# Reading a designed interface on a double-psi beta-barrel, one substitution at a time

The starting design is an 83-residue minibinder, a compact protein of three helices and two short strands. Its target is the RlpA-like protein double-psi beta-barrel domain-containing protein from the Parcubacteria group, and the sequence shown may be only one domain of it. Structures and outcomes alike are computed: a model judges each interface, and nothing here has been measured in a laboratory.

Target sequence: MIRRGLVALTIIAIRTSDASKPMALGAKDIPSCQILGEAEVTYYGGDFHGRPMANGKVFDKEDPTIVASPILDMGRRVRITHVANRKSIEVVVQDRMPKDAPLNALDVSEAAARKLGIQTVGRARLFVEAY

Starting design: MTAEEFRAVERRLAARALELRREYGPNSPEFIDYVQFVAEKLARHAPRYGISAKEFLEAFASLLGMEAVEIAPGDYIFRPRPQ

Predicted complex (target, then binder):
Amino acid sequence: MIRRGLVALTIIAIRTSDASKPMALGAKDIPSCQILGEAEVTYYGGDFHGRPMANGKVFDKEDPTIVASPILDMGRRVRITHVANRKSIEVVVQDRMPKDAPLNALDVSEAAARKLGIQTVGRARLFVEAY
Amino acid sequence: MTAEEFRAVERRLAARALELRREYGPNSPEFIDYVQFVAEKLARHAPRYGISAKEFLEAFASLLGMEAVEIAPGDYIFRPRPQ
Repeated sequence: MIRRGLVALTIIAIRTSDASKPMALGAKDIPSCQILGEAEVTYYGGDFHGRPMANGKVFDKEDPTIVASPILDMGRRVRITHVANRKSIEVVVQDRMPKDAPLNALDVSEAAARKLGIQTVGRARLFVEAY
Repeated sequence: MTAEEFRAVERRLAARALELRREYGPNSPEFIDYVQFVAEKLARHAPRYGISAKEFLEAFASLLGMEAVEIAPGDYIFRPRPQ
């Protein structure tokens, strides 16, 4: 048998039949979620543990729901997705970053960074949605 | 968010996908999985801004130098453009 080479075409399957169909008569119930794009996500931990956050609560480096932002409102719900490792978490804006941070930057608690799989690398560009 | 702002997000995410393609190759999971995730997510959001899922997918594929082909209702593929 003569072996033939294979030429692979790049084909990417996109399924929208269940998610993007605007068939629901209750379209007013569509979430107000916004895709913010990608953000540089870092984390903070031990040096801040026990200190007050911008929302008046005490920072707990082991609380995986904490995120700081330079511009998002306190209480804003944010979903962060690491596409490459398929990890996703929901966090709440509870703290403020310095005014000289990039406007789309996010700083999560050490526990949140562990859940996202970025603790070792320390920083990553991650997909961000705000609710 | 306006349709214009949504299109700006689309362009930035397409540019990121192209970086992944250059770095890892067109058949890499880094590129393919990223495009699939972003395209499906954004197509779900596009109607909120007056952009049909079909219109969005055609534009997003075009930004990647590819074409979107509907192979069944609501099911698409992105593939290299014919010569």

How does the design sit? Its second helix, running from about Phe31 to Arg48, lies across the target and supplies most of the contacts. Phe37 and Leu42 reach the target's Phe127, while Phe31, Ile32 and Val35 rest against the target's Ile12. The first helix covers a more charged patch, where binder Arg16 and Glu19 meet target Glu38 and Arg125. On the far side, the binder's second strand pairs through its backbone with the target strand at Ile12 and Ile14. Each round below changes the best design so far, called the current lead.

## The tail and the first two helices

What happens when Pro82, in the loop at the binder's far end, is trimmed by Pro82Ala? The modelled interaction stays about the same, and the current lead is unchanged. Neither proline nor alanine makes a lasting contact with the target. A residue this remote probably has little direct say in binding.

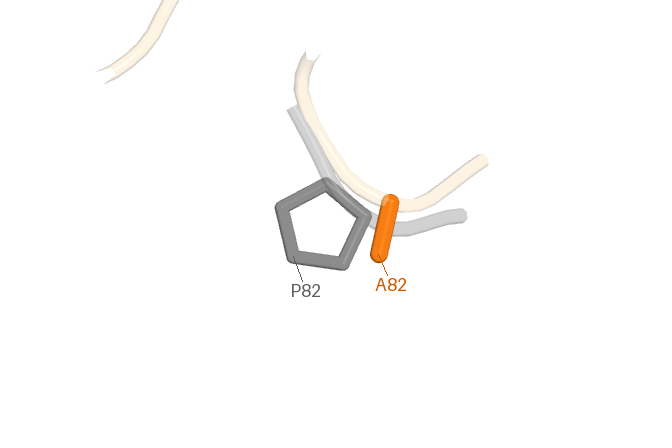
Close-up of Pro82Ala, with the old side chain gray and the new one orange; target residues are blue in these views, but none is close enough to be drawn here. Dashes in these pictures mark polar contacts in a single prediction; the text follows the consensus of the predictions, so the two can differ.

Can the helices take three aromatic residues at once, through Arg12Phe and Arg16Tyr in the first helix and Val35Trp in the second? Together they are predicted to destabilize the complex severely, so none is kept. Before the change, Arg16 pairs with target Glu38 but also sits near the like-charged Arg125, Val35 lies against Ile12, and Arg12 only grazes Leu36. Afterwards the model cannot place the binder with confidence, so there are no new contacts to read. Added bulk may be part of the trouble, but the round cannot say which substitution matters most.

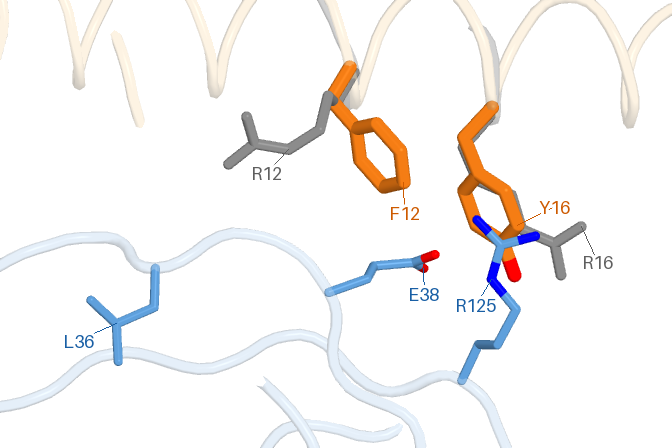
Close-up of Arg16Tyr and Arg12Phe, laid onto the earlier design's pose, with target Leu36, Glu38 and Arg125.

Would a larger hydrophobic side chain serve better in the middle of the second helix, as in Leu42Phe? The modelled interaction gets far weaker, and leucine stays. Leu42 nestles against target Ile35 and Phe127; with phenylalanine, the predicted arrangement is no longer trustworthy. Both residues are hydrophobic, so size is the likelier problem: the ring may be too big for the space leucine fills.

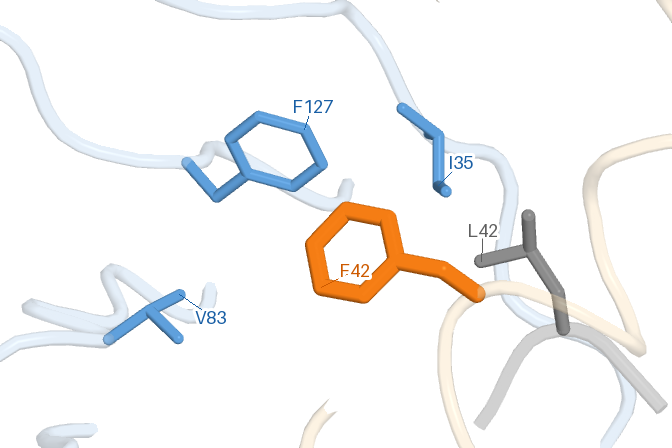
Close-up of Leu42Phe, with target Ile35, Val83 and Phe127.

What if the first helix swaps a long charged side chain for a short polar one, Arg16Ser? This substitution is predicted to stabilize the complex, and it becomes part of the current lead. Arg16 has a salt bridge with target Glu38, yet it also lies close to Arg125, another positive charge. Ser16 keeps a hydrogen bond to Glu38 without bringing a charge of its own. Relief from that repulsion plausibly outweighs the lost salt bridge.

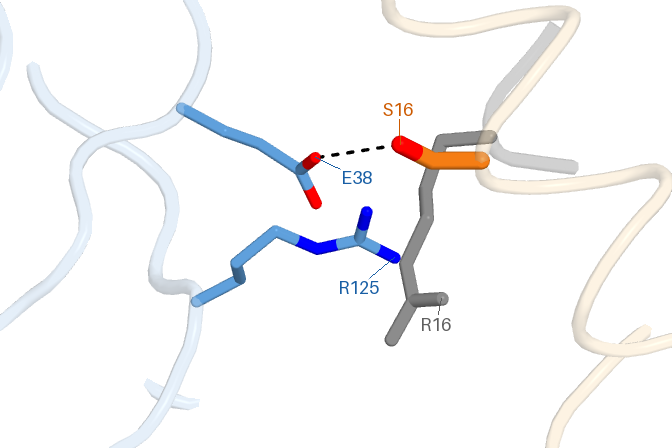
Close-up of Arg16Ser, with target Glu38 and Arg125.

## The middle of the second helix

How does the complex respond when a positive charge becomes a negative one, in Lys41Glu? Badly: the substitution is predicted to destabilize it by a wide margin, and the lead keeps its lysine. Lys41 lies along target Phe127 and forms a salt bridge with Glu129. The glutamate version has no reliable predicted placement. A likely reason is charge, since a glutamate here would face the target's own Glu129.

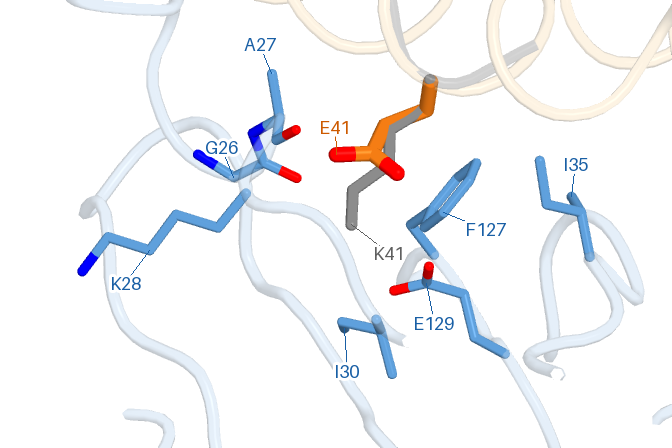
Close-up of Lys41Glu, laid onto the earlier design's pose, with target Ile30, Ile35, Phe127 and Glu129 among the residues drawn.

Could a positive charge at position 34 make more of the target's Glu38, through Tyr34Arg? The modelled interaction becomes much weaker, and tyrosine remains. On paper the exchange looks fair: Tyr34 has a hydrogen bond to Glu38 and leans on Val83, whereas Arg34 gains a salt bridge with Glu38 and still touches Val83. Elsewhere, Met1 loses Gln34 and Leu42 loses Ile35, while Ile32 and His45 pick up new contacts. The loss of an aromatic ring may count against arginine, but the contacts do not account for so large a drop.

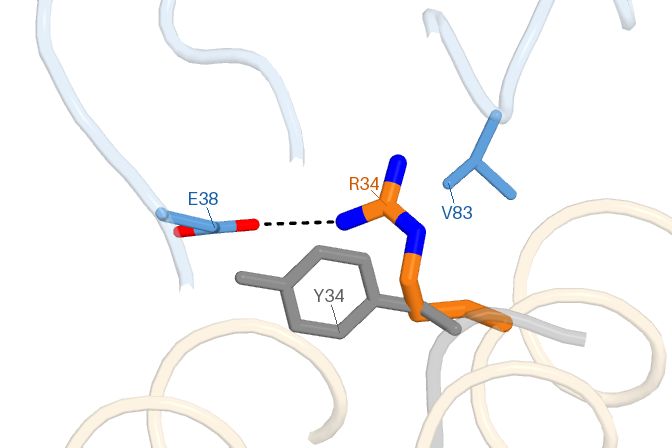
Close-up of Tyr34Arg, with target Glu38 and Val83.

## The second strand

Does the strand's outer face need a fully hydrophobic side chain, or will Ile77Thr do? The prediction hardly moves, so the current lead stays as it is. Ile77 rests against target Ile11, and Thr77 does the same. Threonine is more polar but similarly branched, which may be why this spot tolerates it.

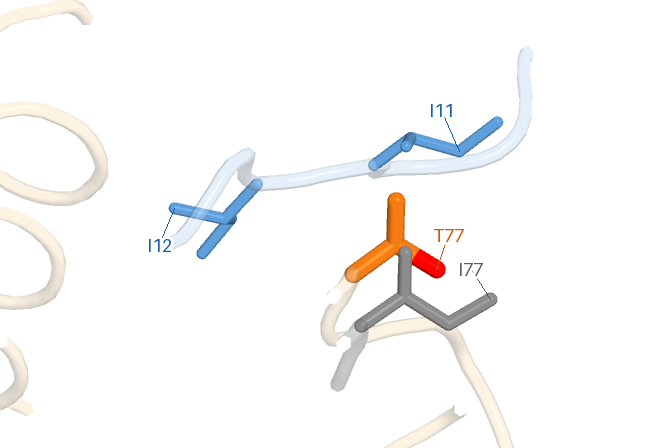
Close-up of Ile77Thr, with target Ile11 and Ile12.

## Around the target's Phe127

What if three neighbors on the second helix change together, Phe37Ala, Lys41Phe and His45Asn? The combination is predicted to destabilize the complex drastically, and all three are dropped. In the lead, Phe37 fills a space between target Thr81, Val83 and Phe127, Lys41 spans Phe127 and Glu129, and His45 sits by Cys33 and Ile35. No dependable pose comes back for the triple variant. Shrinking Phe37 probably leaves a gap, though the blame cannot be divided among the three.

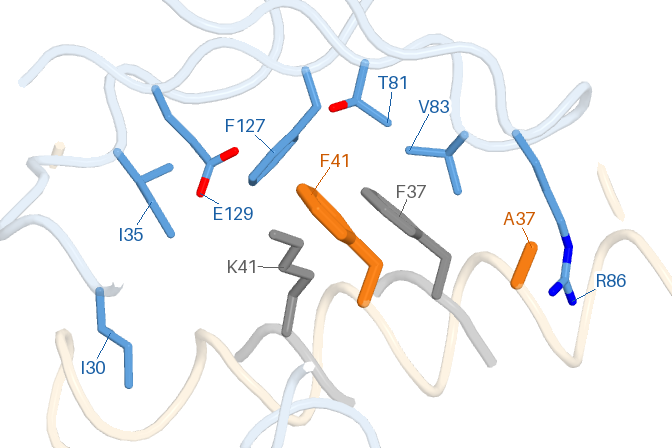
Close-up of Lys41Phe and Phe37Ala, with target Thr81, Val83, Phe127 and Glu129 among the residues drawn.

Then is a gentler change to the same aromatic residue acceptable, Phe37Tyr alone? It is not, by this model: the interaction gets far weaker, and phenylalanine is retained. That is surprising from the contacts, because Tyr37 still touches Thr81, Val83 and Phe127 and even adds a hydrogen bond to Thr81. Placing a polar hydroxyl in a mostly hydrophobic spot may carry a cost, but the visible contacts do not show one.

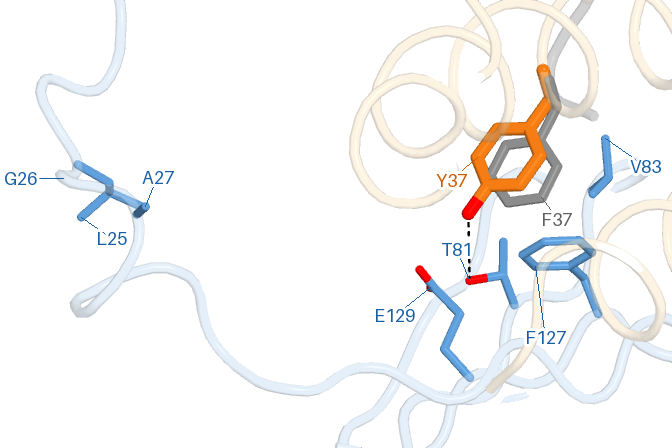
Close-up of Phe37Tyr, with target Thr81, Val83, Phe127 and Glu129 among the residues drawn.

What does position 41 do with no charge at all, in Lys41Val? The complex is predicted to be more stable, and valine joins the current lead. Val41 gives up the salt bridge with Glu129 but still lies against both Phe127 and Glu129. At the binder's start, Met1 turns from Gln34 to Leu36 and its backbone hydrogen-bonds to Ser32, while Phe6 also reaches Leu36. Glu19 loses its salt bridge with Arg125, and Leu42 its contact with Ile35. A compact hydrophobic side chain probably suits the neighborhood of Phe127 better than a long charged one.

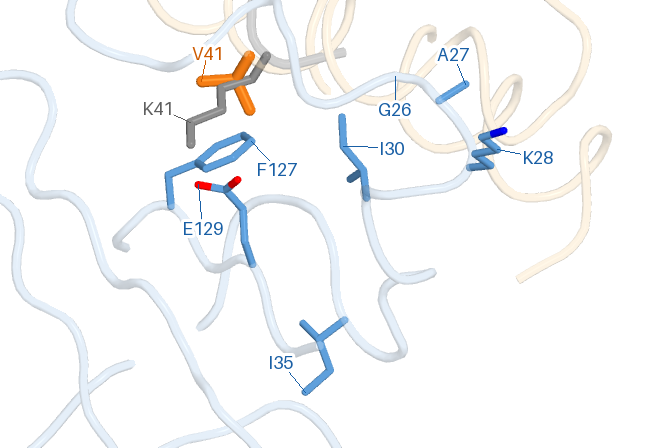
Close-up of Lys41Val, with target Ile30, Ile35, Phe127 and Glu129 among the residues drawn.

## Helix and strand together

How do three small changes fare as a set: Tyr34Phe in the second helix, Ala59Ser in the third, and Phe78Tyr in the second strand? The modelled interaction gets stronger, and all three are carried forward. Phe34 loses the hydrogen bond to target Glu38 and the contact with Val83, but its ring now lies against Glu38. Residue 59 has no lasting contact before or after. Tyr78 keeps the backbone pairing with Ile12 and the contact with Ile14. These contacts do not explain the gain, and no single substitution can claim it.

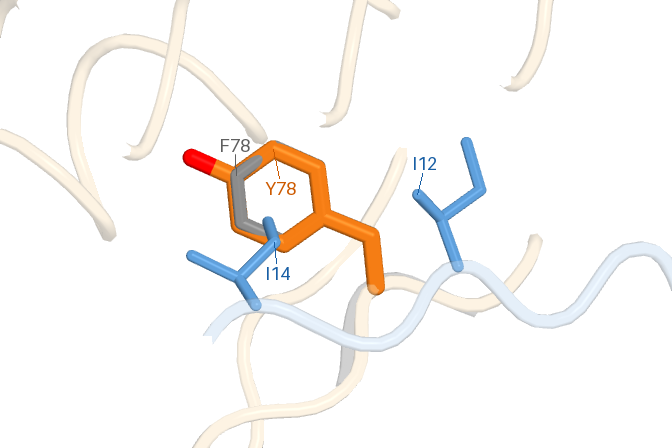
Close-up of Phe78Tyr, with target Ile12 and Ile14.

Can branched side chains replace two aromatic ones while a charge enters a loop, as Phe6Ile, Phe37Ile and Pro73Arg? The set is predicted to destabilize the complex greatly, and the lead is untouched. Phe6 lies on target Leu36, Phe37 holds its place by Thr81, Val83 and Phe127, and Pro73 just brushes Ser17. The variant's pose is too uncertain to compare. Isoleucine may not fill the space of a phenylalanine ring, but the three effects cannot be separated.

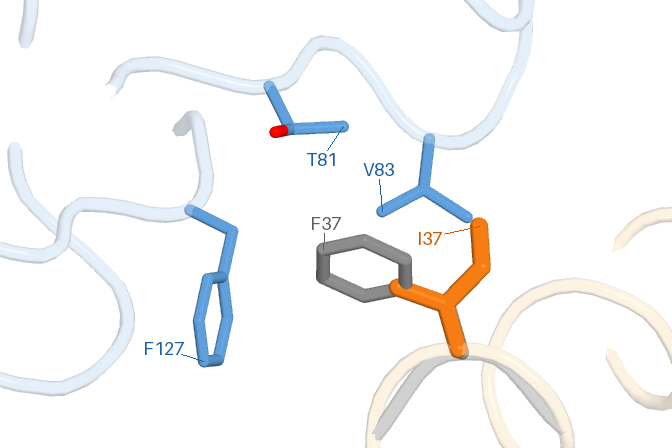
Close-up of Phe37Ile, laid onto the earlier design's pose, with target Thr81, Val83 and Phe127.

## The rim of the interface

Does the hydroxyl of Tyr49, near the end of the second helix, matter enough for Tyr49Phe to show it? The substitution is predicted to destabilize the complex, though less severely than the worst changes so far, and tyrosine stays. Tyr49 has only a light touch on target Ser32 and Cys33, which Phe49 loses. Met1, Phe6 and Leu42 gain contact with Ile35, but Met1 loses its backbone hydrogen bond to Ser32, and Phe6 and Val9 leave Leu36. Losing a polar group beside Ser32 may contribute.

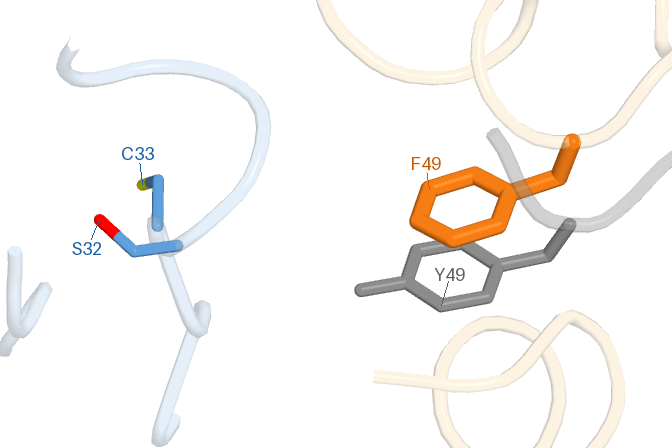
Close-up of Tyr49Phe, with target Ser32 and Cys33.

In the loop before the second helix, can a hydrophobic side chain stand in for a polar one, Asn27Leu? The model sees essentially no difference, and asparagine remains. Asn27 has a hydrogen bond to target Thr10; Leu27 trades it for contact with Ala8 and Thr10. The two kinds of contact probably come out about even.

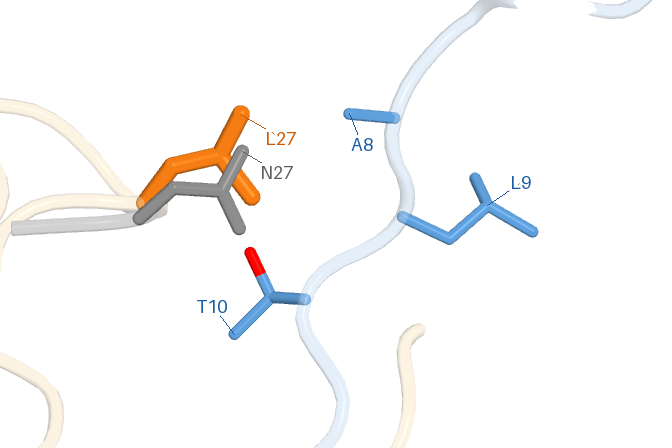
Close-up of Asn27Leu, with target Ala8, Leu9 and Thr10.

Is there something to gain from a long charged side chain beside the strand, in Gly74Arg? The predicted strength is level with the lead, which keeps its glycine. The backbone hydrogen bonds to target Thr16 survive, and Arg74 adds a salt bridge with Asp18. That extra attraction may be offset by the cost of holding a flexible side chain in place.

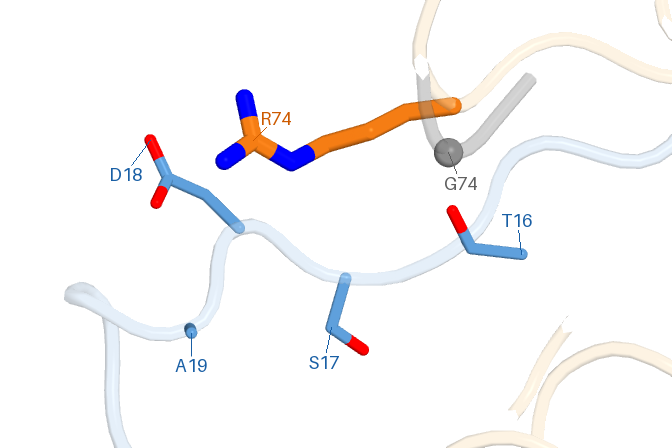
Close-up of Gly74Arg, with target Thr16, Ser17, Asp18 and Ala19.

Finally, what follows from reversing a charge on the first helix, Glu19Lys? Very little: the modelled interaction is about as strong as before, and glutamate stays. In the current lead, Glu19 only skims target Arg125, and Lys19 has no lasting contact. With so slight a contact to lose, a small effect is unsurprising.

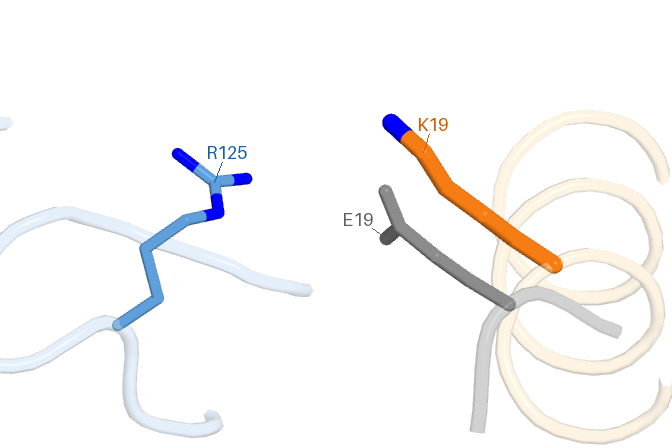
Close-up of Glu19Lys, with target Arg125.

## The whole interface

The best design overall carries Arg16Ser, Tyr34Phe, Lys41Val, Ala59Ser and Phe78Tyr, and its modelled interaction is far stronger than that of the starting design.

Final design: MTAEEFRAVERRLAASALELRREYGPNSPEFIDFVQFVAEVLARHAPRYGISAKEFLESFASLLGMEAVEIAPGDYIYRPRPQ

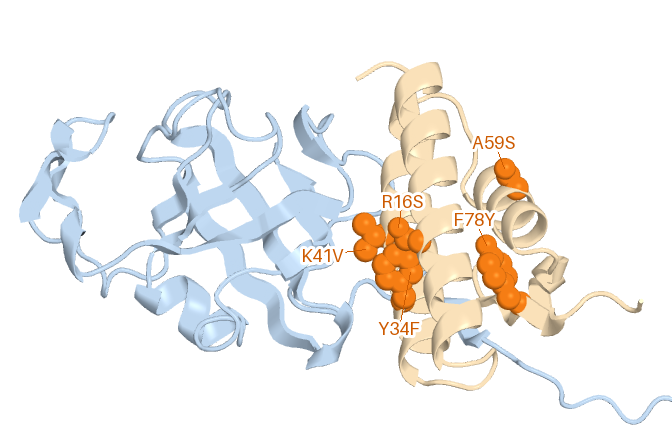
The whole final complex, with the target pale blue, the binder pale orange, and the side chains that differ from the start shown as orange spheres.

What, then, does this target want from a binder? The predictions favor a second helix that presents a hydrophobic face to Phe127 and its surroundings. Position 37 favors phenylalanine: tyrosine alone costs a great deal, and alanine and isoleucine fail in sets that cannot isolate them. Position 42 favors leucine over the larger phenylalanine. Position 41 favors compact, uncharged valine over lysine, and glutamate near Glu129 is best avoided.

Near Glu38, position 16 favors a small polar serine over an arginine that also faces Arg125. Position 34 does poorly with arginine; phenylalanine appears acceptable, though its own share of a joint gain is unknown. Tyr49 is worth keeping.

The strand's backbone pairing with Ile12 and Ile14 persists in the final model, as do Gln36 and Glu40, whose side chains hydrogen-bond to the target backbone at Ala13 and Arg15. Neither side chain was varied, so their importance is untested. Positions 19, 27, 74, 77 and 82 leave more freedom, at least for the substitutions tried. The broader lesson is that an added hydrogen bond or salt bridge does not guarantee a better prediction: fit and compatible charge deserve equal attention.